Target, a bacterial alpha-D-phosphohexomutase alpha/beta/alpha domain-containing protein (possibly one domain of it): MYEKSLKTAKCWLTSPYDKITQEKVKSLIEKGGEELIESFYKELDFGTGGIRGIMGVGPNRINKYTIGKATQGLANTLISVYEGKDISVAIAYDCRNNSNKLALNVAEVLTANGIKAYLFNSLRPTPELSFAVRELGCKGGVVITASHNPKEYNGFKVYGADGSSNSKPF

Starting binder, a 74-residue minibinder: QPELDLAYLFMLMMYANPEQQKKIKKIVKDFYKKRKKILKEPVDSEEDEDKQLAKLIKLREESYKKMEEVLAEQ

The predicted pose of the binder on its target:
């Protein structure tokens, strides 16, 4: 487990990861121990509609790279369903540190895939996102939030065209 | 009218490798093709509405089962 985590962490010391990320990863490698292992031993698990975790560097943390990967997955899904035409997504975020920056990263990944992004300019409750998705004709929505989790947490939650995040068929 | 749940599809696609993603995409395309045909059937009574809804629910459940089988083949 330590050797696997160290191997993965070393991959984060080069492009495409930015210099700030590389410096933080180098510091974690020098420190070692549980934090290195916990940050790098696995990827974040996808639950229904998204991911949630502690903010930090590594594949098992919330950062612009793990949020970016989730966003690319959402883009691929939307393109598969709607064949890549007239797709828009509404994006909201909560008051946590870095939620606005992560939300902007979501918008950037979506627009790079040809998906129009409606990024909210202020904090909004989830019911307002559901309403906006329907009113703007969006195919989906995203909220950057960890709800009631401690302040070091953040998350990425997906909403469908009806504004629901948990409409399972079962 | 029943359709595929985006949040669930997103989760399935995030666990799928590229070959599995191609298979899931085909299942999604087939679902919407069949759904369109079912929705074009005449609906002249409450009994017809119930039958249409049952067909759509069955189609969705069959489609999800196929997608889950694709992921189980890893």
């Amino acid at each position: 487990m330590y050797e696997k985590s160290l191997k993965t962490a070393k991959c984060w010391l080069t492009s495409p990861y930015d210099k700030i990320t590389q410096e933080k990863v180098k510091s974690l490698i020098e420190k070692g121990g549980e934090e290195l292992i916990e940050s790098f031993y696995k990827e974040l698990d996808f639950g229904t509609g998204g991911i949630r975790g502690i903010m930090g560097v590594g594949p098992n943390r919330i950062n612009k790279y793990t949020i970016g990967k989730a966003t690319q997955g959402l883009a691929n899904t939307l393109i598969s369903v709607y064949e890549g035409k007239d797709i828009s997504v509404a994006i909201a975020y909560d008051c946590r540190n870095n939620s606005n920056k992560l939300a902007l990263n979501v918008a950037e990944v979506l627009t790079a895939n040809g998906i129009k992004a409606y990024l909210f300019n202020s904090l909004r409750p989830t019911p307002e996102l559901s309403f906006a998705v329907r009113e703007l004709g969006c195919k989906g929505g995203v909220v950057i939030t960890a709800s009631h989790n401690p302040k070091e947490y953040n998350g990425f939650k997906v909403y469908g065209a009806d504004g629901s995040s948990n409409s399972k068929p079962f | 009218q029943p359709e595929l749940d985006l949040a669930y599809l997103f989760m399935l696609m995030m666990y799928a490798n590229p070959e599995q993603q191609k298979k899931i995409k085909k299942i999604v395309k087939d679902f919407y093709k069949k759904r369109k045909k079912i929705l074009k059937e005449p609906v002249d009574s409450e009994e017809d509405e119930d039958k249409q809804l049952a067909k759509l629910i069955k189609l969705r459940e069959e489609s999800y089962k196929k997608m889950e089988e694709v992921l189980a083949e890893q």

The target site combines a helical face running from Lys69 to Val81, a strand carrying Val158 and Tyr159, and loops around Phe46 and Phe170. The binder lays its first helix across this surface, while its second helix reaches target Ser80 and Val81. All structures and binding outcomes here are computed, with no experimental measurement behind them. Every replacement is in the binder and is judged against the reference, the best design so far.

## Mutant 1

In Glu3Gly + Met14Val + Leu53Asp, only Met14 has steady contacts to begin with, against target Phe46 and Gly73. The mutant is predicted to bind tighter than the starting design and becomes the reference.

Val14 rests on target Lys69, while Gly3 and Asp53 make no lasting contact. The pose shifts: binder Leu6 leaves target Leu74, Leu78 and Val158 for Val81, and binder Ala7 and Leu9 pick up target Phe170 and Thr77, respectively. The shorter valine may let the helix reseat, though its effect is not isolated.

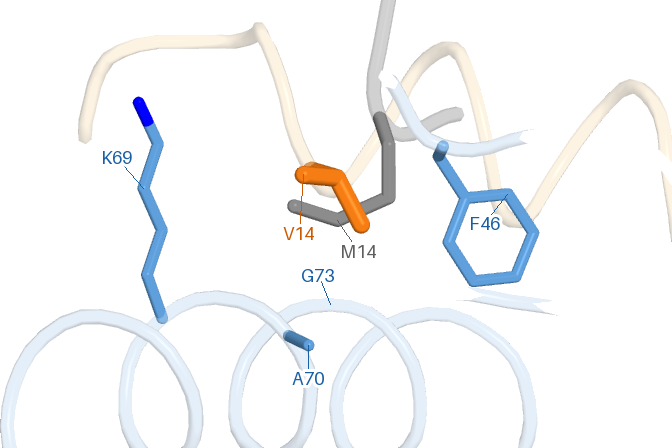
Met14Val near target Phe46, Lys69, Ala70 and Gly73, with the old side chain gray, the new one orange and target residues blue. Each close-up shows one of several predicted models, with close polar atoms joined by dashes; only those that persist from model to model count as bonds in the text.

## Mutant 2

Leu6Asp + Leu9Val + Phe10Val + Gln21Glu alters both contacting helices. On the target, Leu6 touches Val81 and Phe170, Leu9 touches Thr77, and Gln21 hydrogen-bonds to Asn76. Phe10 fills a pocket lined by target Ala70, Gly73, Leu74, Phe156, Val158 and Phe170. Predicted affinity declines sharply.

No reliable pose emerges. Putting a carboxylate against nonpolar residues while shrinking nearby side chains is a plausible cause.

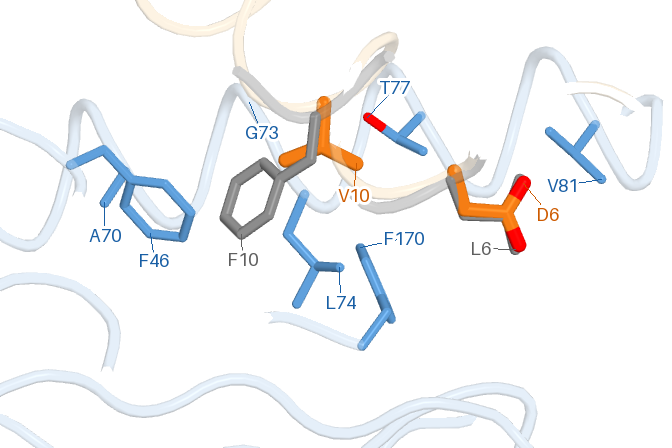
Phe10Val and Leu6Asp, overlaid on the earlier pose, with target Phe46, Leu74, Val81 and Phe170.

## Mutant 3

Ala7Gly + Phe10Tyr + Val14Ser + Lys25Arg changes the pocket residue along with Ala7 (on target Phe170), Val14 (on target Lys69) and Lys25 (on target Asn76 and Ser80). For the complex, this is modelled as a strongly affinity-reducing change.

The binder's placement becomes uncertain. Tyrosine may bury an unpaired hydroxyl, and glycine and serine may loosen the helix, but these effects cannot be separated.

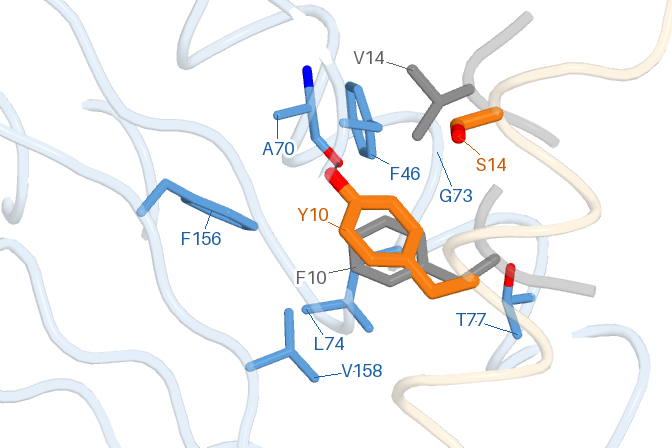
Phe10Tyr and Val14Ser with target Phe46, Ala70, Leu74 and Val158.

## Mutant 4

Ala7Val enlarges a small first-helix residue that touches target Phe170. One would expect this mutant to bind more weakly than the reference.

It has no dependable pose. With the rest of this helix unchanged, the branched side chain may be hard to accommodate.

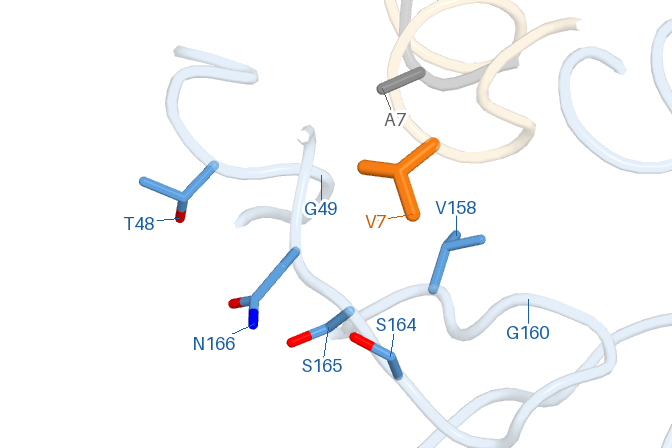
Ala7Val with target Thr48, Gly49, Val158 and Ser165.

## Mutant 5

Phe10Leu + Tyr15Leu + Val28Asp replaces the ring in the pocket, the tyrosine that hydrogen-bonds to the backbone of target Phe46, and a valine lying on target Ser80 and Val81. Given these replacements, the model expects greatly diminished binding.

The complex is poorly defined. Leucine cannot supply the tyrosine's side-chain hydrogen bond, and aspartate is an unlikely partner for target Val81, so either could contribute.

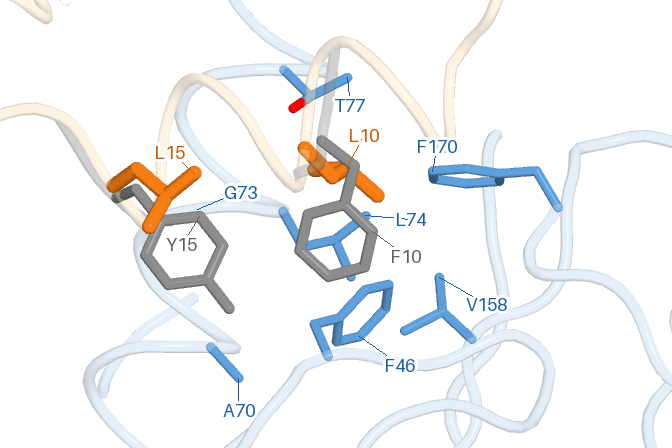
Phe10Leu and Tyr15Leu, superposed on the earlier pose, with target Phe46, Leu74 and Val158.

## Mutant 6

Ala7Tyr + Leu9Asp + Val14His + Tyr15Thr rewrites residues that meet target Phe170, Thr77, Lys69 and the Phe46 backbone, respectively. With these applied, binding should weaken greatly in the model.

No trustworthy arrangement is found. Added bulk at position 7, a charge at 9 and loss of the long tyrosine at 15 are all suspects.

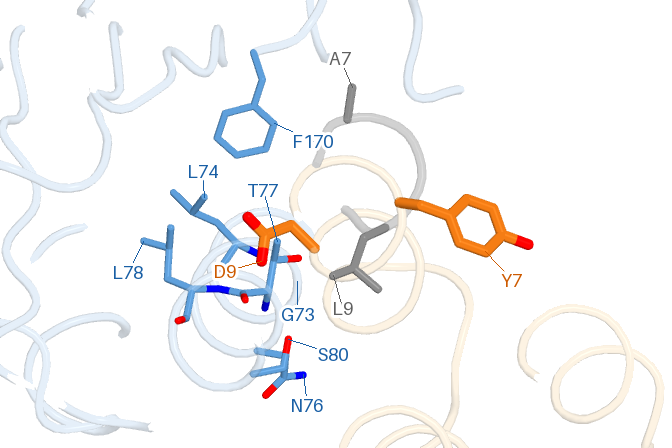
Ala7Tyr and Leu9Asp, placed on the earlier pose, with target Asn76, Thr77, Ser80 and Phe170.

## Mutant 7

Ala7Val + Phe10Val + Lys25His changes the alanine on target Phe170, the phenylalanine in the pocket, and the lysine on target Asn76 and Ser80. Versus the reference, this mutant is predicted to bind tighter, and all three replacements carry forward.

The pose moves again. On the target, Val7 meets Gly49, Val10 sits against Phe46, Leu74, Thr77 and Val158, and His25 hydrogen-bonds to Ser80. Binder Met11 gains target Phe46 and binder Val14 gains target Ala70, while binder Leu6 leaves target Val81.

Ala7Val alone was unfavorable, and Phe10Val appeared in the unfavorable mutant 2, so context matters. Perhaps shrinking position 10 lets the helix settle where Val7 fits, although His25 may also help.

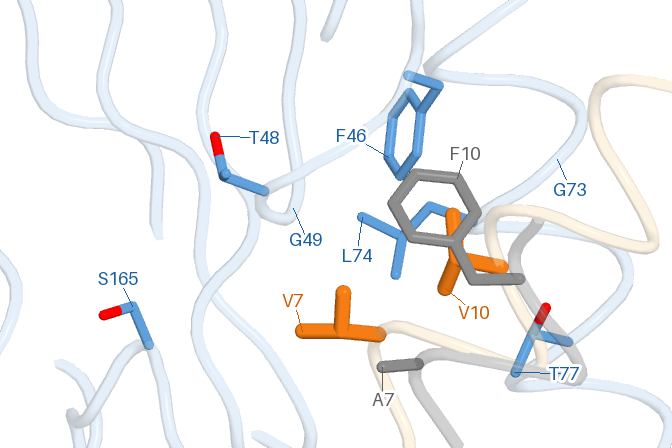
Phe10Val and Ala7Val with target Phe46, Gly49, Leu74 and Thr77.

## Mutant 8

In Leu4Phe + Leu6Trp + Val10Ala, Leu4 only grazes target Phe170, Leu6 lies on target Thr77 and Phe170, and Val10 occupies the pocket. Computed affinity falls steeply.

The model cannot place the binder with confidence. Alanine may underfill the pocket, while the new rings may crowd the area near target Phe170.

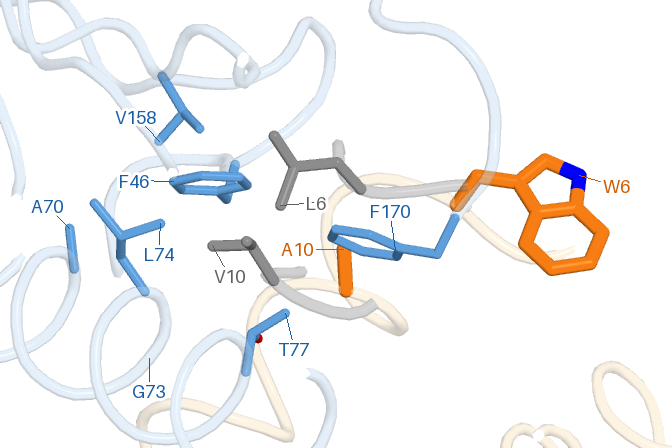
Leu6Trp and Val10Ala, overlaid on the earlier pose, with target Leu74, Thr77, Val158 and Phe170.

## Mutant 9

Leu6Val + Leu9Met + Val10Phe returns phenylalanine to the pocket and replaces two leucines that both touch target Thr77, with Leu6 also on target Phe170. The change is predicted to be strongly affinity-reducing.

Phe10 makes broad contact, including target Phe46, Gly49 and Phe156. Val6 moves to target Leu78 and Tyr82, Met9 to target Val81, and binder Val7 gains target Val158, Tyr159 and Ser165. However, binder Met13 loses target Gly73, and binder Val14 loses target Lys69 and Ala70. A fuller pocket may come at the cost of seating the rest of the helix.

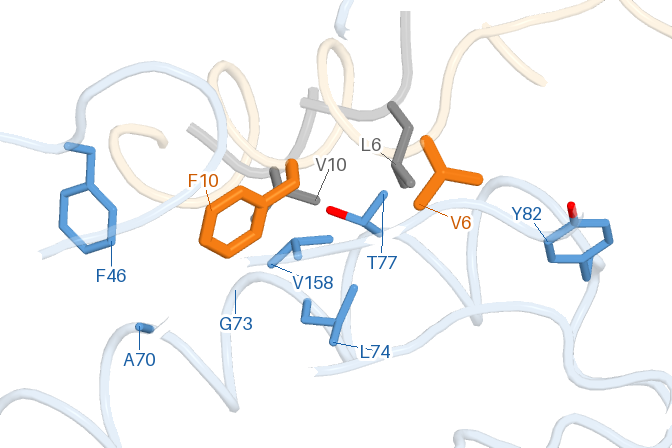
Val10Phe and Leu6Val with target Phe46, Leu74, Tyr82 and Val158.

## Mutant 10

Pro2Met + Leu4Ile + Leu9Phe alters loop residues that brush target Pro169 and Phe170, plus the leucine on target Thr77. One would expect much weaker binding than for the reference.

No convincing pose results. Since the loop contacts were marginal, a rigid ring at position 9 is a reasonable, unproven suspect.

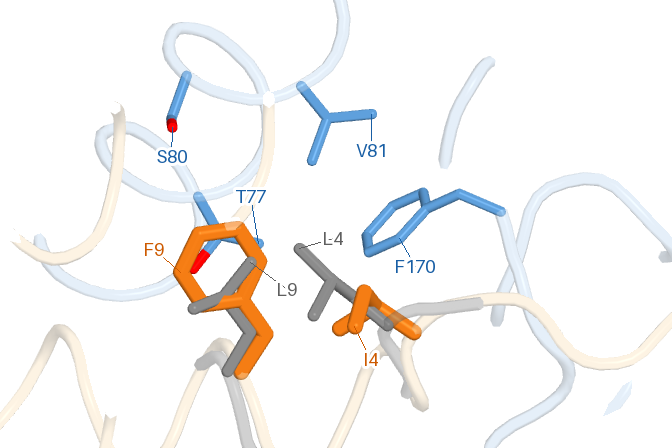
Leu9Phe and Leu4Ile with target Thr77, Ser80, Val81 and Phe170.

## Mutant 11

Leu6Arg + Met13Asn + His25Gln + Tyr32Arg spans both helices. On the target, Leu6 contacts Thr77 and Phe170, Met13 covers Gly73 and Asn76, His25 bonds to Ser80, and Tyr32 skims Val81. The model expects sharply diminished binding.

The docking is unresolved. Trading nonpolar surface at positions 6 and 13 for groups that prefer water probably contributes.

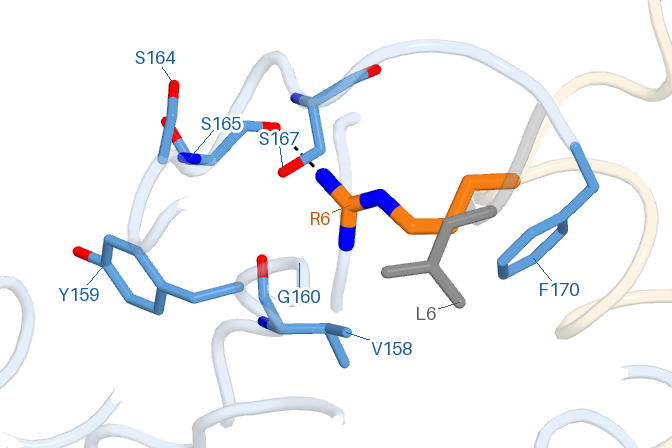
Leu6Arg with target Val158, Tyr159, Ser167 and Phe170.

## Mutant 12

Met11Lys replaces a first-helix methionine resting on target Phe46. Modelled binding should persist about unchanged, and the reference stays as it is.

Lys11 keeps that contact, and binder Asp5 gains a hydrogen bond to target Ser167. Lysine's hydrocarbon stem can presumably stand in for methionine while its charge stays in water.

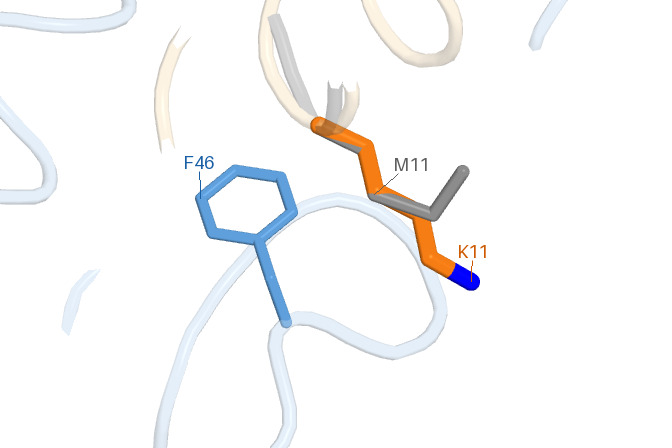
Met11Lys beside target Phe46.

## Mutant 13

Gln21Val replaces the second-helix glutamine that hydrogen-bonds to target Asn76. This mutant is predicted to bind tighter and becomes the reference.

Val21 now leans against Asn76. An exposed hydrogen bond competes with water and restrains a flexible side chain, so compact packing may be the better bargain here.

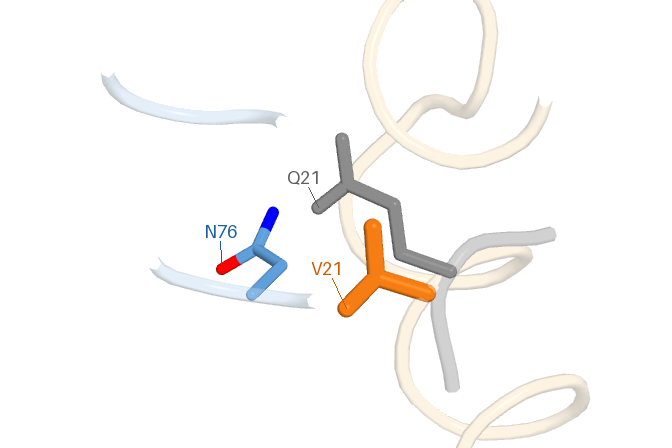
Gln21Val beside target Asn76.

## Mutant 14

Leu4Arg + Leu6Phe + Met11Phe starts from Leu4 touching target Phe170 and sharing a backbone hydrogen bond with it. Leu6 lies on target Val158 and Phe170, and Met11 on target Phe46. Predicted affinity declines.

Phe6 spreads from target Leu74, Thr77 and Leu78 across to Tyr159 and Ser167, and Phe11 retains Phe46. Binder Lys29 reaches target Glu83, and binder Phe31 and Tyr64 reach target Phe170. Yet Arg4 merely grazes target Pro169, and losing the hold of positions 4 and 6 on Phe170 may outweigh these additions.

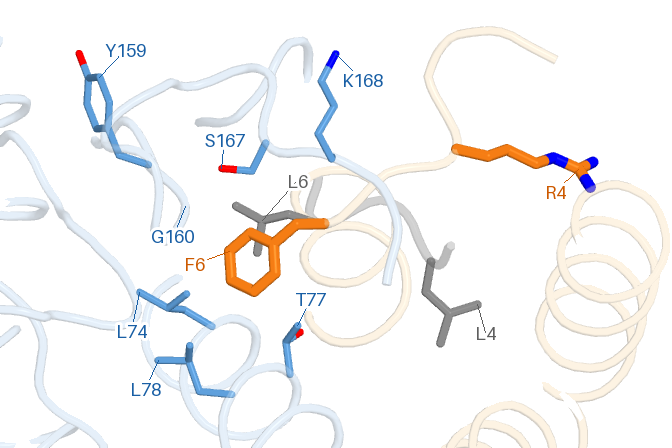
Leu6Phe and Leu4Arg with target Leu74, Thr77, Tyr159 and Lys168.

## Mutant 15

Leu4His + Leu6Tyr + Met11Trp revisits the leucines on target Phe170 and the methionine on target Phe46. The model treats this as a strongly affinity-reducing change.

His4 moves to target Lys168, Tyr6 meets target Thr77 and Val158 through Gly160, and Trp11 adds a hydrogen bond to the target Phe46 backbone. Binder Val28 loses target Ser80. Positions 4 and 6 again let go of Phe170, which suggests that this contact matters.

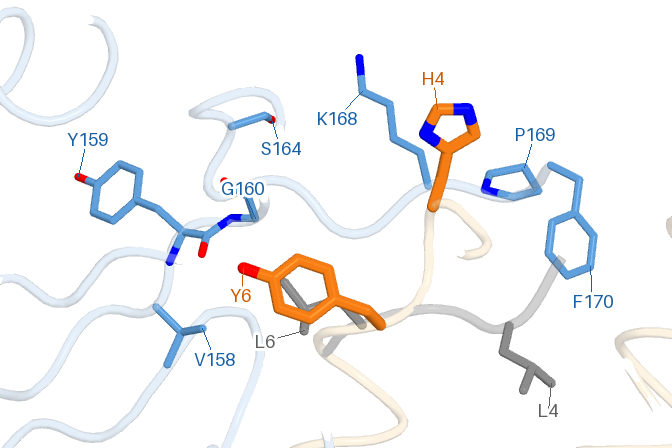
Leu6Tyr and Leu4His with target Val158, Tyr159, Lys168 and Phe170.

## Mutant 16

In Met11Lys + Leu12Ile + Asp50Lys + Glu61Asp, only Met11 has a steady target contact, with Phe46. One would expect this mutant to bind more tightly, and it becomes the reference.

Lys11 stays on Phe46, the other three remain off the interface, and binder Leu6 gains target Tyr159. Met11Lys alone was neutral on an earlier reference, and the contacts do not clearly explain this gain.

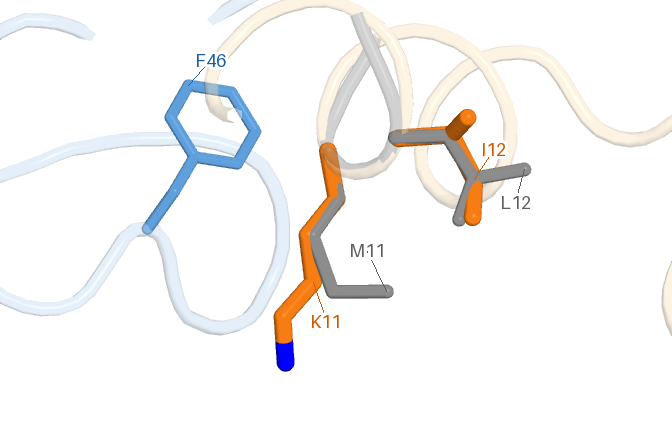
Met11Lys and Leu12Ile with target Phe46.

## Mutant 17

Met13Asn shortens a first-helix residue spanning target Gly73, Asn76 and Thr77. The model expects greatly diminished binding, so the reference stands.

Asn13 still touches Gly73 and Asn76 and hydrogen-bonds to Thr77. Binder Asp5, Leu9 and Tyr15 add contacts with target Ser167, Thr77 and Leu44, respectively. But binder Leu4 and Leu9 lose their packing on target Phe170, and binder Leu6 loses target Tyr159. Methionine's long nonpolar chain probably seats the helix in a way that new hydrogen bonds cannot replace.

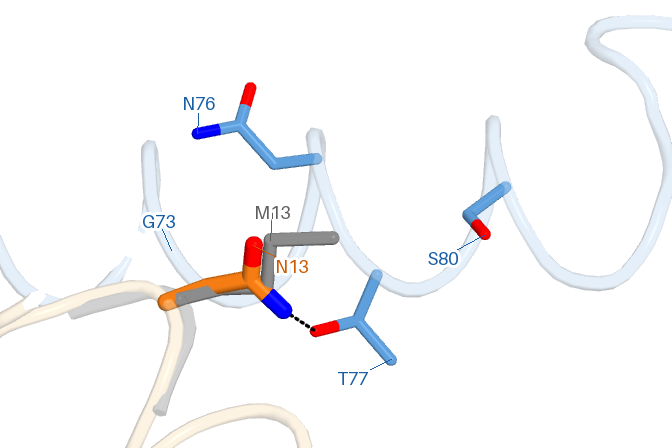
Met13Asn with target Gly73, Asn76, Thr77 and Ser80.

## What the predictions favor

The best design is mutant 16, which has a confidently modelled interface and is predicted to bind far better than the start: QPGLDLVYLVKIMVYANPEQVKKIHKIVKDFYKKRKKILKEPVDSEEDEKKQDAKLIKLRDESYKKMEEVLAEQ

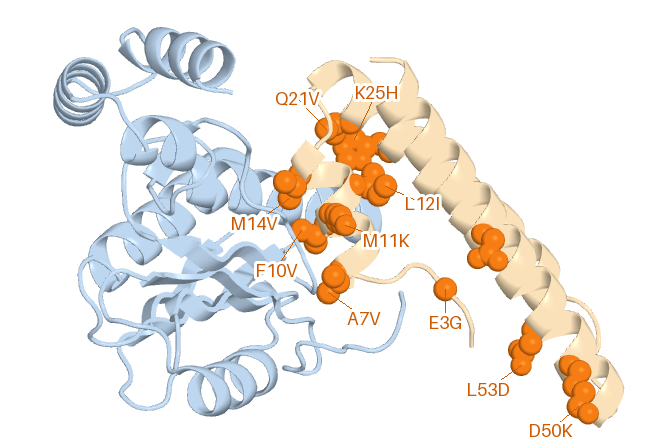
The whole final complex, with the target pale blue, the binder pale orange and side chains that differ from the start as orange spheres.

The predictions favor a first helix with mostly aliphatic side chains facing the target. Leucines at binder positions 4, 6 and 9 gather around target Phe170. Valines at 7, 10 and 14 work as a set, meeting target Gly49, the Leu74 and Val158 pocket, and Lys69 and Ala70, respectively. Binder Met13 covers the target helix, and binder Tyr15 bonds to the target Phe46 backbone. Position 11 accepts either methionine or lysine against Phe46.

On the second helix, the predictions favor compact Val21 against target Asn76. Binder His25, Val28 and Tyr32 complete the edge at target Ser80 and Val81, though their individual contributions are not isolated.

The clearest things to avoid are asparagine at position 13 and enlarging position 7 with no other adjustment. Charges or large rings at 4, 6 and 9, and removal of Tyr15, also accompany weaker predicted binding, though only in combined mutants. Extra contacts and hydrogen bonds seem to be worth less here than keeping the whole helix seated.